Interviewer: The target is a CopG family transcriptional regulator from Deinococcus, possibly just one domain of it, with the sequence MTKKAGRPKAAPKRVTVTLSQHHAEELQRLAVEADVSLSALCAHVLERYAIQDRQLMTNDIIAQRLEAITERHAQDFAARFGDVLLRTAHETVAMRRQLMALTAVEQGKEAADQLKEATWQAAVKTLRPYTQRVRGEDESESASS

The starting design is a 78-residue minibinder: SEEKRKQNKLFVNIFLALIKIYSGLVKLLEKSGHEKVAQYWADKFQKHIDDFTAILKEEAPKEIFDDFKKRLNKILNA

Structure prediction before any mutation:
């Protein structure tokens, strides 16, 4: 156990819970699939719940959240990609704003406004095929007629 | 796992589209004579590529990773 300097209550505290046989078996299955102990899985979920959202305190909602944990391996993967994508998109916008500001200083506001529109249209054209895939999959979107 | 493959391919496609846009903006900064500004963004650009590449290498099937590397090189060398 890694000791935290200046934190006298940093040591883990043991908690005992009673679960229905159904939920205990589901948690054990998820723990096996995730290659972790049952206690490690439970600790992880409870720590995330304690940080995230107290509105999910009903027993039915908690049970549904726990059953979804296996799908979170895939969703954690998607969230990591999503984070990089969002950061890249954010910096693309920031870079475009800087380019527009430099263009306005050097060539005037009208030139900067034209560049703003041109770069926007190029980005929309570049991204359109893939944003449609994200929102509706090819098969889903083809059903729009 | 078919759904995961479709999702991986979609994220690759979106990222490569963003990289194409980003690269185009860096080139515009260079052509405008703002080489230090362009270099600042190019360094951040490389970090984003490295981060995405690392995640994809760990998590995606080899064929998706190999396709990504080929398409990325094509964009960067254009």
């Amino acid at each position: 156990m890694t000791k935290k300097a200046g934190r006298p209550k940093a040591a883990p505290k043991r908690v005992t819970v009673t679960l229905s046989q159904h939920h205990a078996e589901e948690l054990q299955r998820l723990a096996v699939e995730a290659d972790v102990s049952l206690s490690a899985l439970c600790a992880h979920v409870l720590e995330r719940y304690a940080i995230q959202d107290r509105q999910l305190m009903t027993n039915d909602i908690i049970a549904q959240r726990l059953e979804a944990i296996t799908e979170r391996h895939a969703q954690d993967f998607a969230a990591r990609f999503g984070d990089v994508l969002l950061r890249t998109a954010h910096e693309t916008v920031a870079m475009r704003r800087q380019l527009m500001a430099l263009t306005a200083v050097e060539q005037g506001k009208e030139a900067a406004d034209q560049l703003k529109e041109a770069t926007w249209q190029a980005a929309v054209k570049t991204l359109r095929p893939y944003t449609q895939r994200v929102r509706g999959e090819d098969e889903s979107e083809s059903a729009s007629s | 796992s078919e759904e995961k493959r479709k999702q991986n391919k979609l994220f690759v496609n979106i990222f490569l589209a963003l990289i194409k846009i980003y690269s185009g903006l860096v080139k515009l900064l260079e052509k405008s004579g703002h080489e230090k500004v362009a270099q600042y963004w190019a360094d951040k650009f490389q970090k984003h590529i490295d981060d995405f590449t690392a995640i994809l290498k760990e998590e995606a099937p080899k064929e998706i990773f190999d396709d990504f590397k080929k398409r990325l090189n094509k964009i960067l060398n254009a």

What is the site like?

Designer: It is helical and largely nonpolar. The binder's first helix lies against target F77, F81, L85, M95 and L99, and a further stretch from T119 to Y130. Its second helix shares some of that surface and meets the target's charged R80, R87 and E91. Structures and binding changes alike come from a prediction model and its scoring of the interface, not from lab measurements.

Interviewer: Each step edits the working design, the best so far. What does D51->N do in the binder's second helix?

Designer: It is predicted to be harmless, with no gain either, so D51 stays. The aspartate forms a salt bridge with target R87, while the neutral asparagine rests against V84 instead. That charge pair appears dispensable.

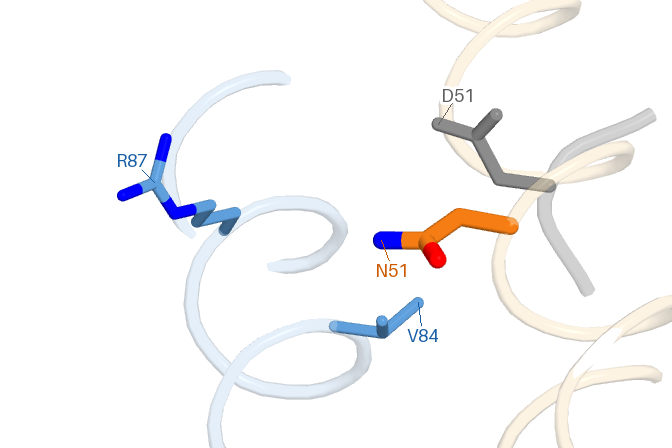
D51->N near target V84 and R87, with the old side chain gray, the new one orange and target residues blue. Dashes in these pictures mark polar contacts in a single prediction; only those that persist from model to model count as bonds in the text.

Interviewer: And I21->L, in the first helix?

Designer: The two come out level in the prediction, and I21 remains. Leucine keeps isoleucine's contacts with target A123, T126 and L127 and adds A122, while binder L25 loses touch with T119. Either hydrophobic shape seems to fit.

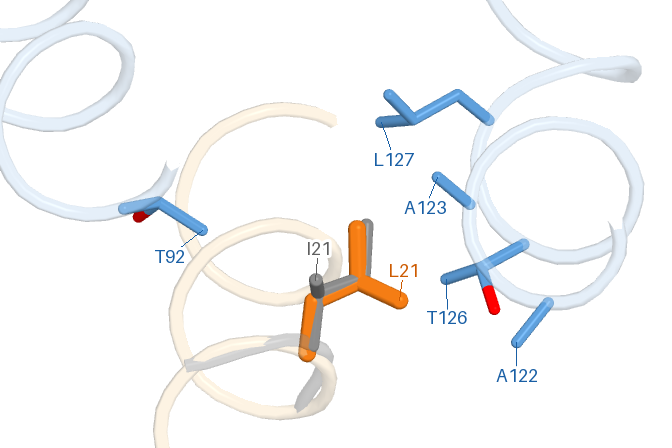
I21->L among target T92, A122, A123, T126 and L127.

Interviewer: What about L10->M, earlier in that helix?

Designer: By the score it changes little, and it isn't kept. Leucine only grazes target Y130 and V134, and methionine finds no lasting contact. Elsewhere binder Y22 gains E91 and I55 loses F77. Position 10 looks peripheral.

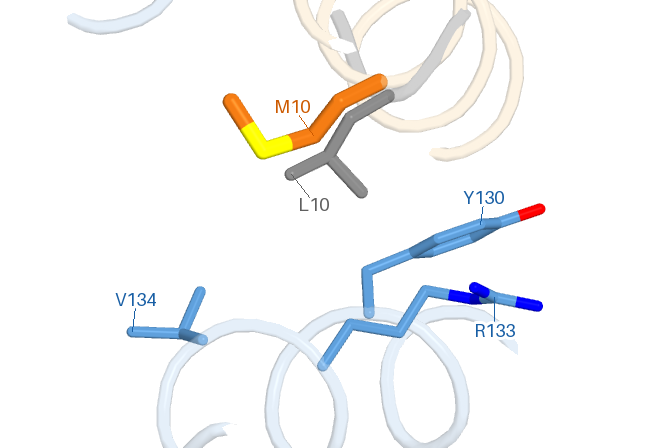
L10->M with target Y130, R133 and V134.

Interviewer: How does N8->L fare, also in the first helix?

Designer: It comes out ahead in the prediction and enters the working design. Asparagine touches only target F77, whereas leucine lies against both F77 and F81. Binder E59 also gains F81 and D51 gains V84, though I55 loses F77. The likely reason is that leucine covers two aromatic rings well, without the cost of stripping water from a polar amide.

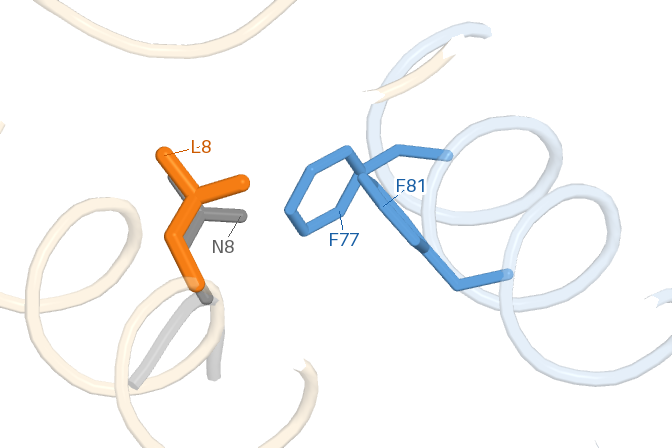
N8->L beside target F77 and F81.

Interviewer: What happens with T53->S in the second helix?

Designer: The prediction is essentially unchanged, so threonine stays. Neither residue has a consistent contact with the target, and removing a methyl group here has no evident bearing on the interface.

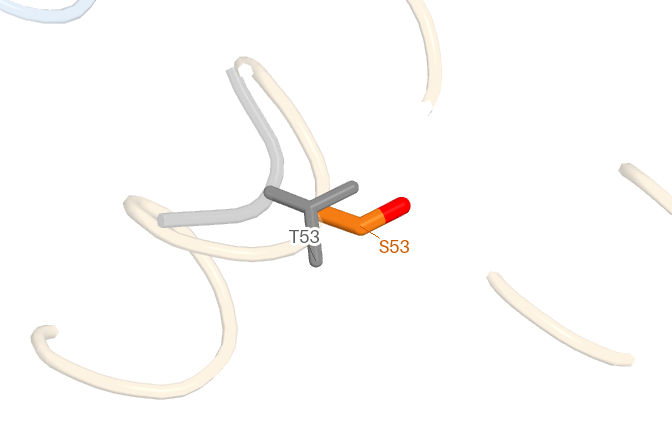
T53->S, with no target residue near enough to draw.

Interviewer: And N13->M in the first helix?

Designer: It ties with the working design by the score and is set aside. Both side chains lean on target Y130, and binder H48 picks up a hydrogen bond to E91. Unlike at position 8, the nonpolar replacement reaches no additional target residue, which may be why it adds nothing.

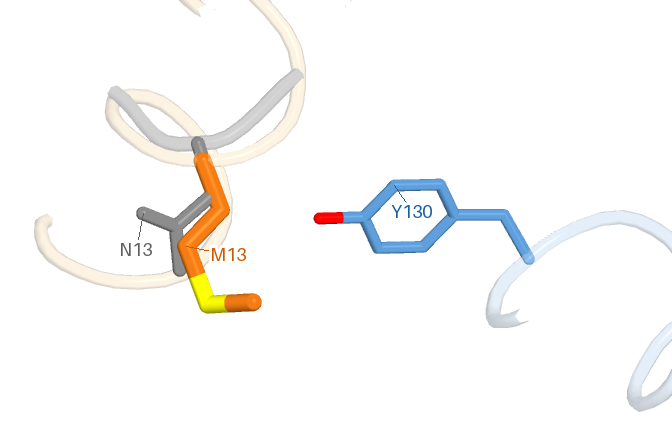
N13->M next to target Y130.

Interviewer: What does F52->L do in the second helix?

Designer: It is predicted to be neutral, and F52 is retained. Leucine meets target F81 and V84 just as phenylalanine does. Around it, binder K4 and F11 lose F77, F11 also loses A78, I55 regains F77, and H48 hydrogen-bonds to E91. The position doesn't seem to require an aromatic ring.

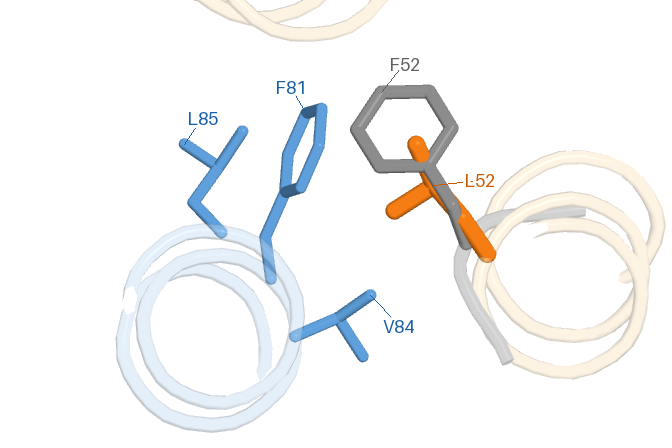
F52->L with target F81, V84 and L85.

Interviewer: How about Q7->L, in the first helix?

Designer: It comes out neither ahead nor behind in the prediction, so we keep Q7. In the working design glutamine already touches target F77, and leucine merely does the same. Being more hydrophobic beside that ring is apparently not enough.

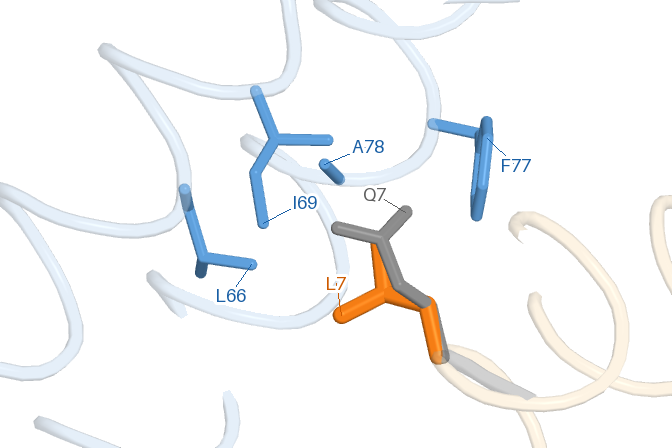
Q7->L with target L66, I69, F77 and A78, the old binder overlaid on the new pose.

Interviewer: And L25->V, further along that helix?

Designer: That one is inferior by the score, and L25 stays. Leucine spans target M95, R96 and T119. Valine holds M95 and touches L99, but loses R96 and T119. Being a carbon shorter, it probably cannot bridge these two stretches of the target, and its branching close to the backbone also suits a helix less well.

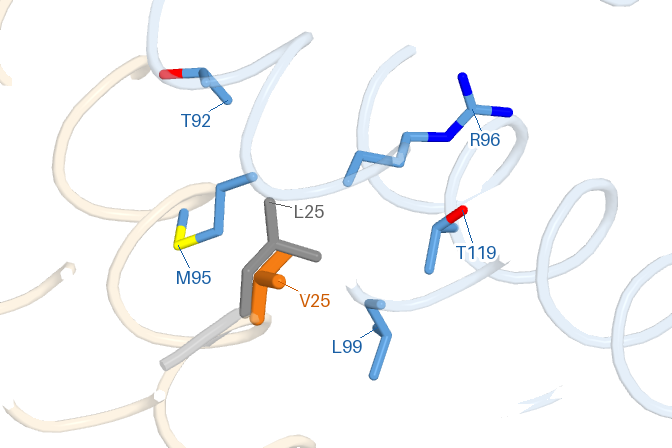
L25->V among target T92, M95, R96, L99 and T119.

Interviewer: What comes of reversing a charge in the second helix, with E58->K?

Designer: It is predicted to be harmless, but it offers no advantage and is dropped. Glutamate's salt bridge to target R80 disappears, and lysine finds no stable partner. Binder H48 gains a hydrogen bond to E91. The bridge may matter little because water competes for it, or because binder E59 also pairs with R80.

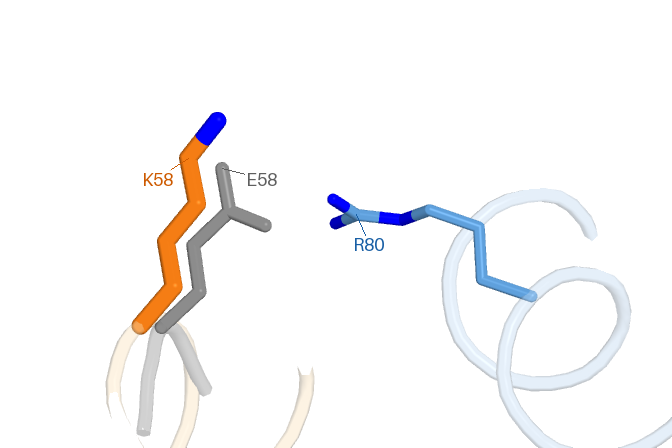
E58->K near target R80.

Interviewer: What about A17->Y in the first helix?

Designer: It is predicted to be harmful, so alanine remains. A17 sits against target Y130, while tyrosine gives that up for T126 and L127. Its neighbours lose contacts too, binder I21 with T126 and L25 with T119. I infer that the large ring crowds a close approach between helices and disturbs the packing beyond it.

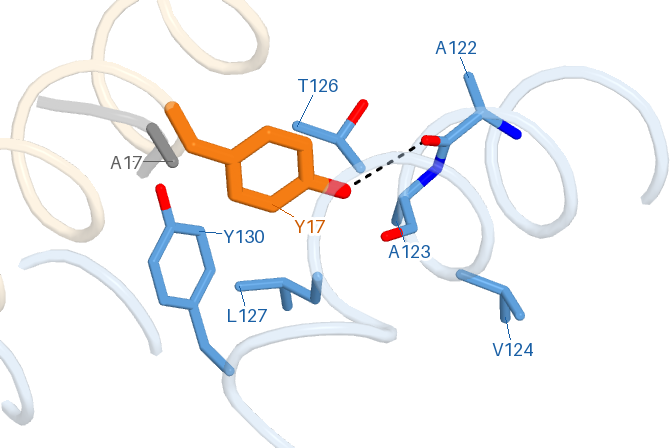
A17->Y with target A122, A123, V124, T126, L127 and Y130.

Interviewer: And E59->Q in the second helix?

Designer: The score barely distinguishes them, and E59 is kept. Glutamine loses the salt bridge to target R80 but still lies against F77 and F81. So each of the two bridges to R80 seems expendable alone, though that doesn't tell us about losing both.

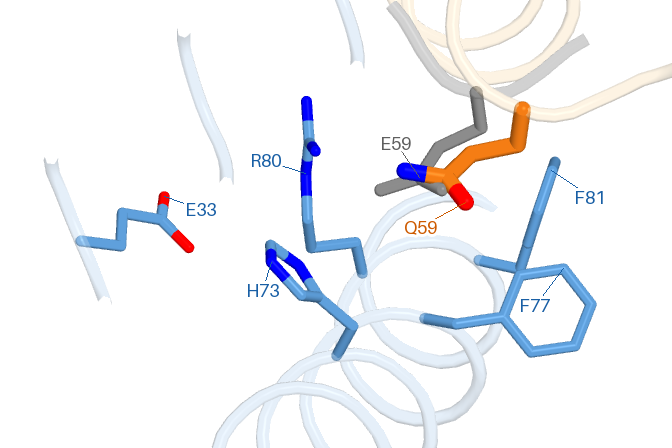
E59->Q with target E33, H73, F77, R80 and F81.

Interviewer: How does F11->Y do in the first helix?

Designer: It comes out even in the prediction and isn't adopted. Phenylalanine touches target F77, A78 and F81. Tyrosine keeps the two rings but loses A78, and binder D51 slips off V84. The hydroxyl seems tolerated, with the aromatic packing preserved.

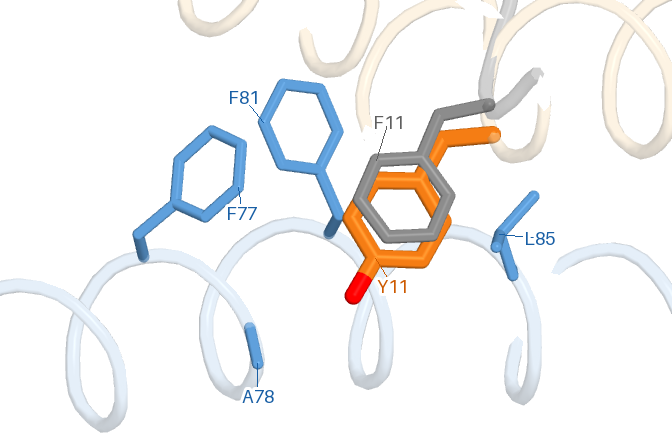
F11->Y against target F77, A78, F81 and L85.

Interviewer: What does H48->N do in the second helix?

Designer: It is superior by the score, and the working design now carries it along with L8. Histidine lies against target R87, T88 and E91, but in the design being edited it hydrogen-bonds only to T88. Asparagine hydrogen-bonds to all three and still rests on T88. Its compact amide both donates and accepts, which plausibly suits this mixed polar patch.

The surroundings shift as well. Binder I21 and L25 gain target T92, and Y22 forms a hydrogen bond to E91, while K44 loses its salt bridge there. Some of the predicted gain may come from this closer seating of the first helix.

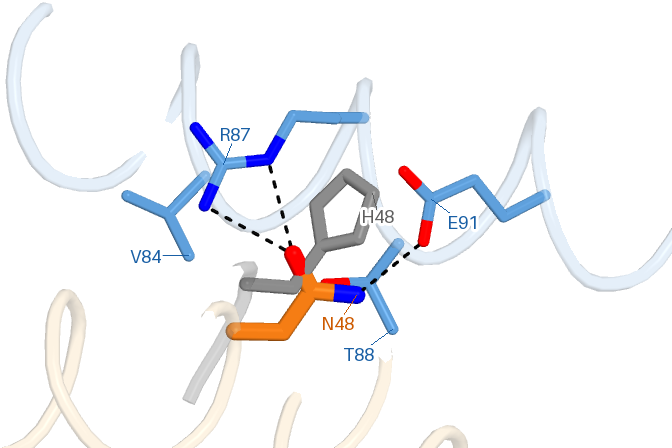
H48->N with target V84, R87, T88 and E91.

Interviewer: And K62->E, in the binder's third helix?

Designer: It makes no real difference to the prediction, so K62 stays. Neither lysine nor glutamate keeps any contact with the target, which leaves the reversed charge nothing obvious to act on.

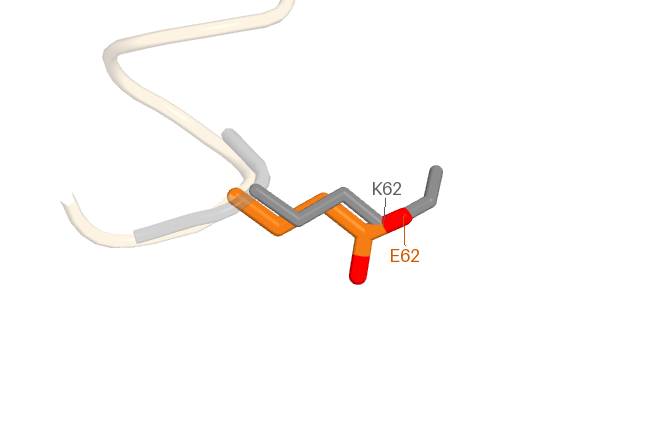
K62->E, with no target residue within drawing range.

Interviewer: What about D50->E in the second helix?

Designer: It is predicted to be harmless and no more, and D50 remains. Neither acid engages the target consistently. Binder K47 no longer sits close to the like-charged target R87, but that relief brings no clear predicted benefit.

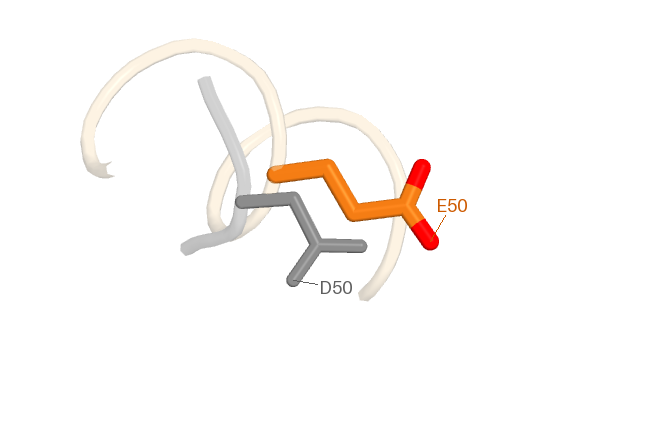
D50->E, with no target residue close enough to show.

Interviewer: How does F45->R fare in the same helix?

Designer: It is predicted to be helpful, and joins L8 and N48 in the working design. Neither phenylalanine nor arginine holds a contact with the target, so the contacts don't explain the result. An effect on the binder's own fold or overall charge is conceivable, but that is a guess.

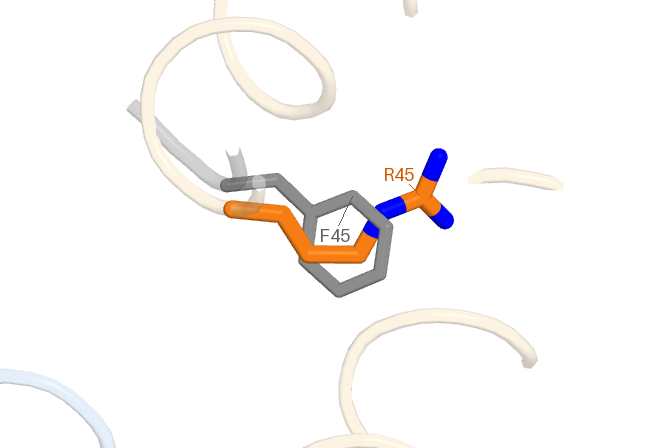
F45->R, with no target residue near enough to appear.

Interviewer: What does K62->E do now that R45 is present?

Designer: Once more it comes out level in the prediction and is left out. This third-helix position still makes no lasting contact with the target, whichever charge it bears.

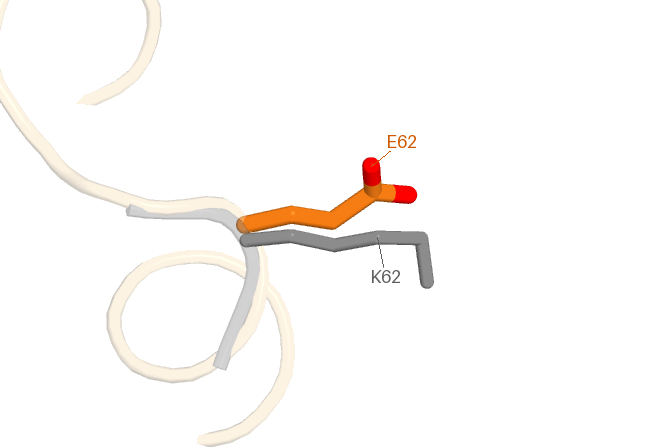
K62->E in the R45 background, with no target residue close enough to draw.

Interviewer: And I55->K in the second helix?

Designer: The score rates it about equal, so I55 is retained. Lysine lies against target R80 and F81 as isoleucine does, presumably using the hydrocarbon part of its side chain. Binder N48 loses its packing against T88, but neither that nor the positive charge near R80 carries a clear predicted cost.

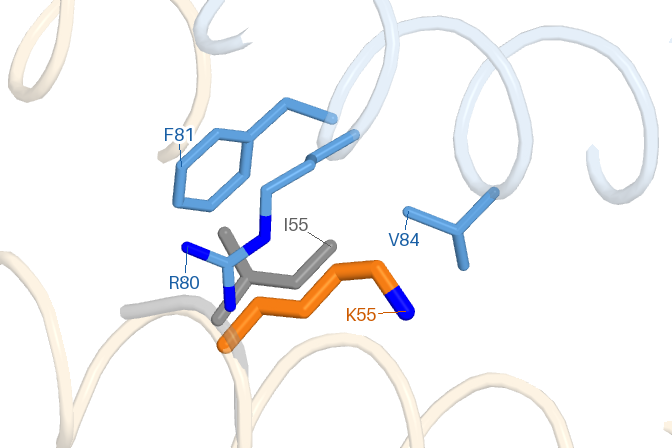
I55->K beside target R80, F81 and V84.

Interviewer: Which design is best overall?

Designer: The one carrying N8->L/F45->R/H48->N. It comes out far ahead of the starting design in the prediction, with a confidently modelled interface, though whether it really binds is unknown. Its sequence is SEEKRKQLKLFVNIFLALIKIYSGLVKLLEKSGHEKVAQYWADKRQKNIDDFTAILKEEAPKEIFDDFKKRLNKILNA

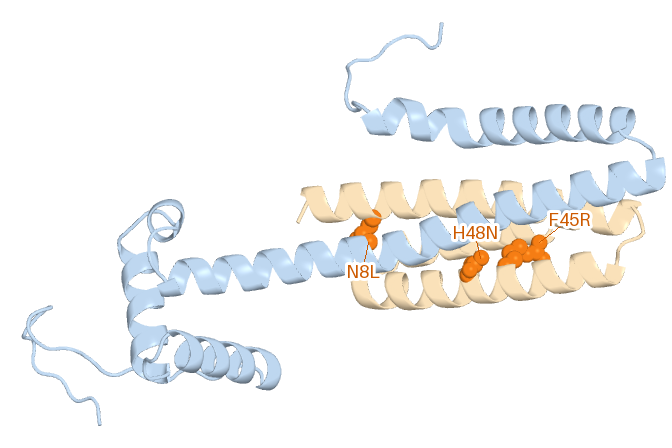
The whole final complex, with the target pale blue, the binder pale orange and the side chains that differ from the start as orange spheres.

Interviewer: So what does this target want from a binder?

Designer: The predictions favor a long nonpolar face on the first helix. Binder L8 and F11 cover target F77 and F81, with leucine preferred to asparagine at 8 and either phenylalanine or tyrosine accepted at 11. Binder I21 and L25 reach across to the target's T119 to L127 stretch. Isoleucine or leucine serves at 21, position 25 favors leucine's reach, and 17 appears best left small against Y130. Binder I14, F15, L18, Y22, V26, L28 and L29 complete the face from target L85 to L99, although no edit probes them.

On the second helix, the predictions favor a compact hydrogen-bonding amide at 48, facing target R87, T88 and E91. Phenylalanine or leucine at 52, and isoleucine or lysine at 55, can supply the contact with target F81. Arginine is favored over phenylalanine at 45, for reasons unexplained. Binder W41 and H34 add modelled hydrogen bonds to target Q98 and E106, also untested.

The salt bridges from binder 51, 58 and 59 can each go singly at little predicted cost, and greasier residues at 7 or 13 bring no predicted gain. What the predictions advise against is shortening the side chain at 25 or putting a bulky ring at 17.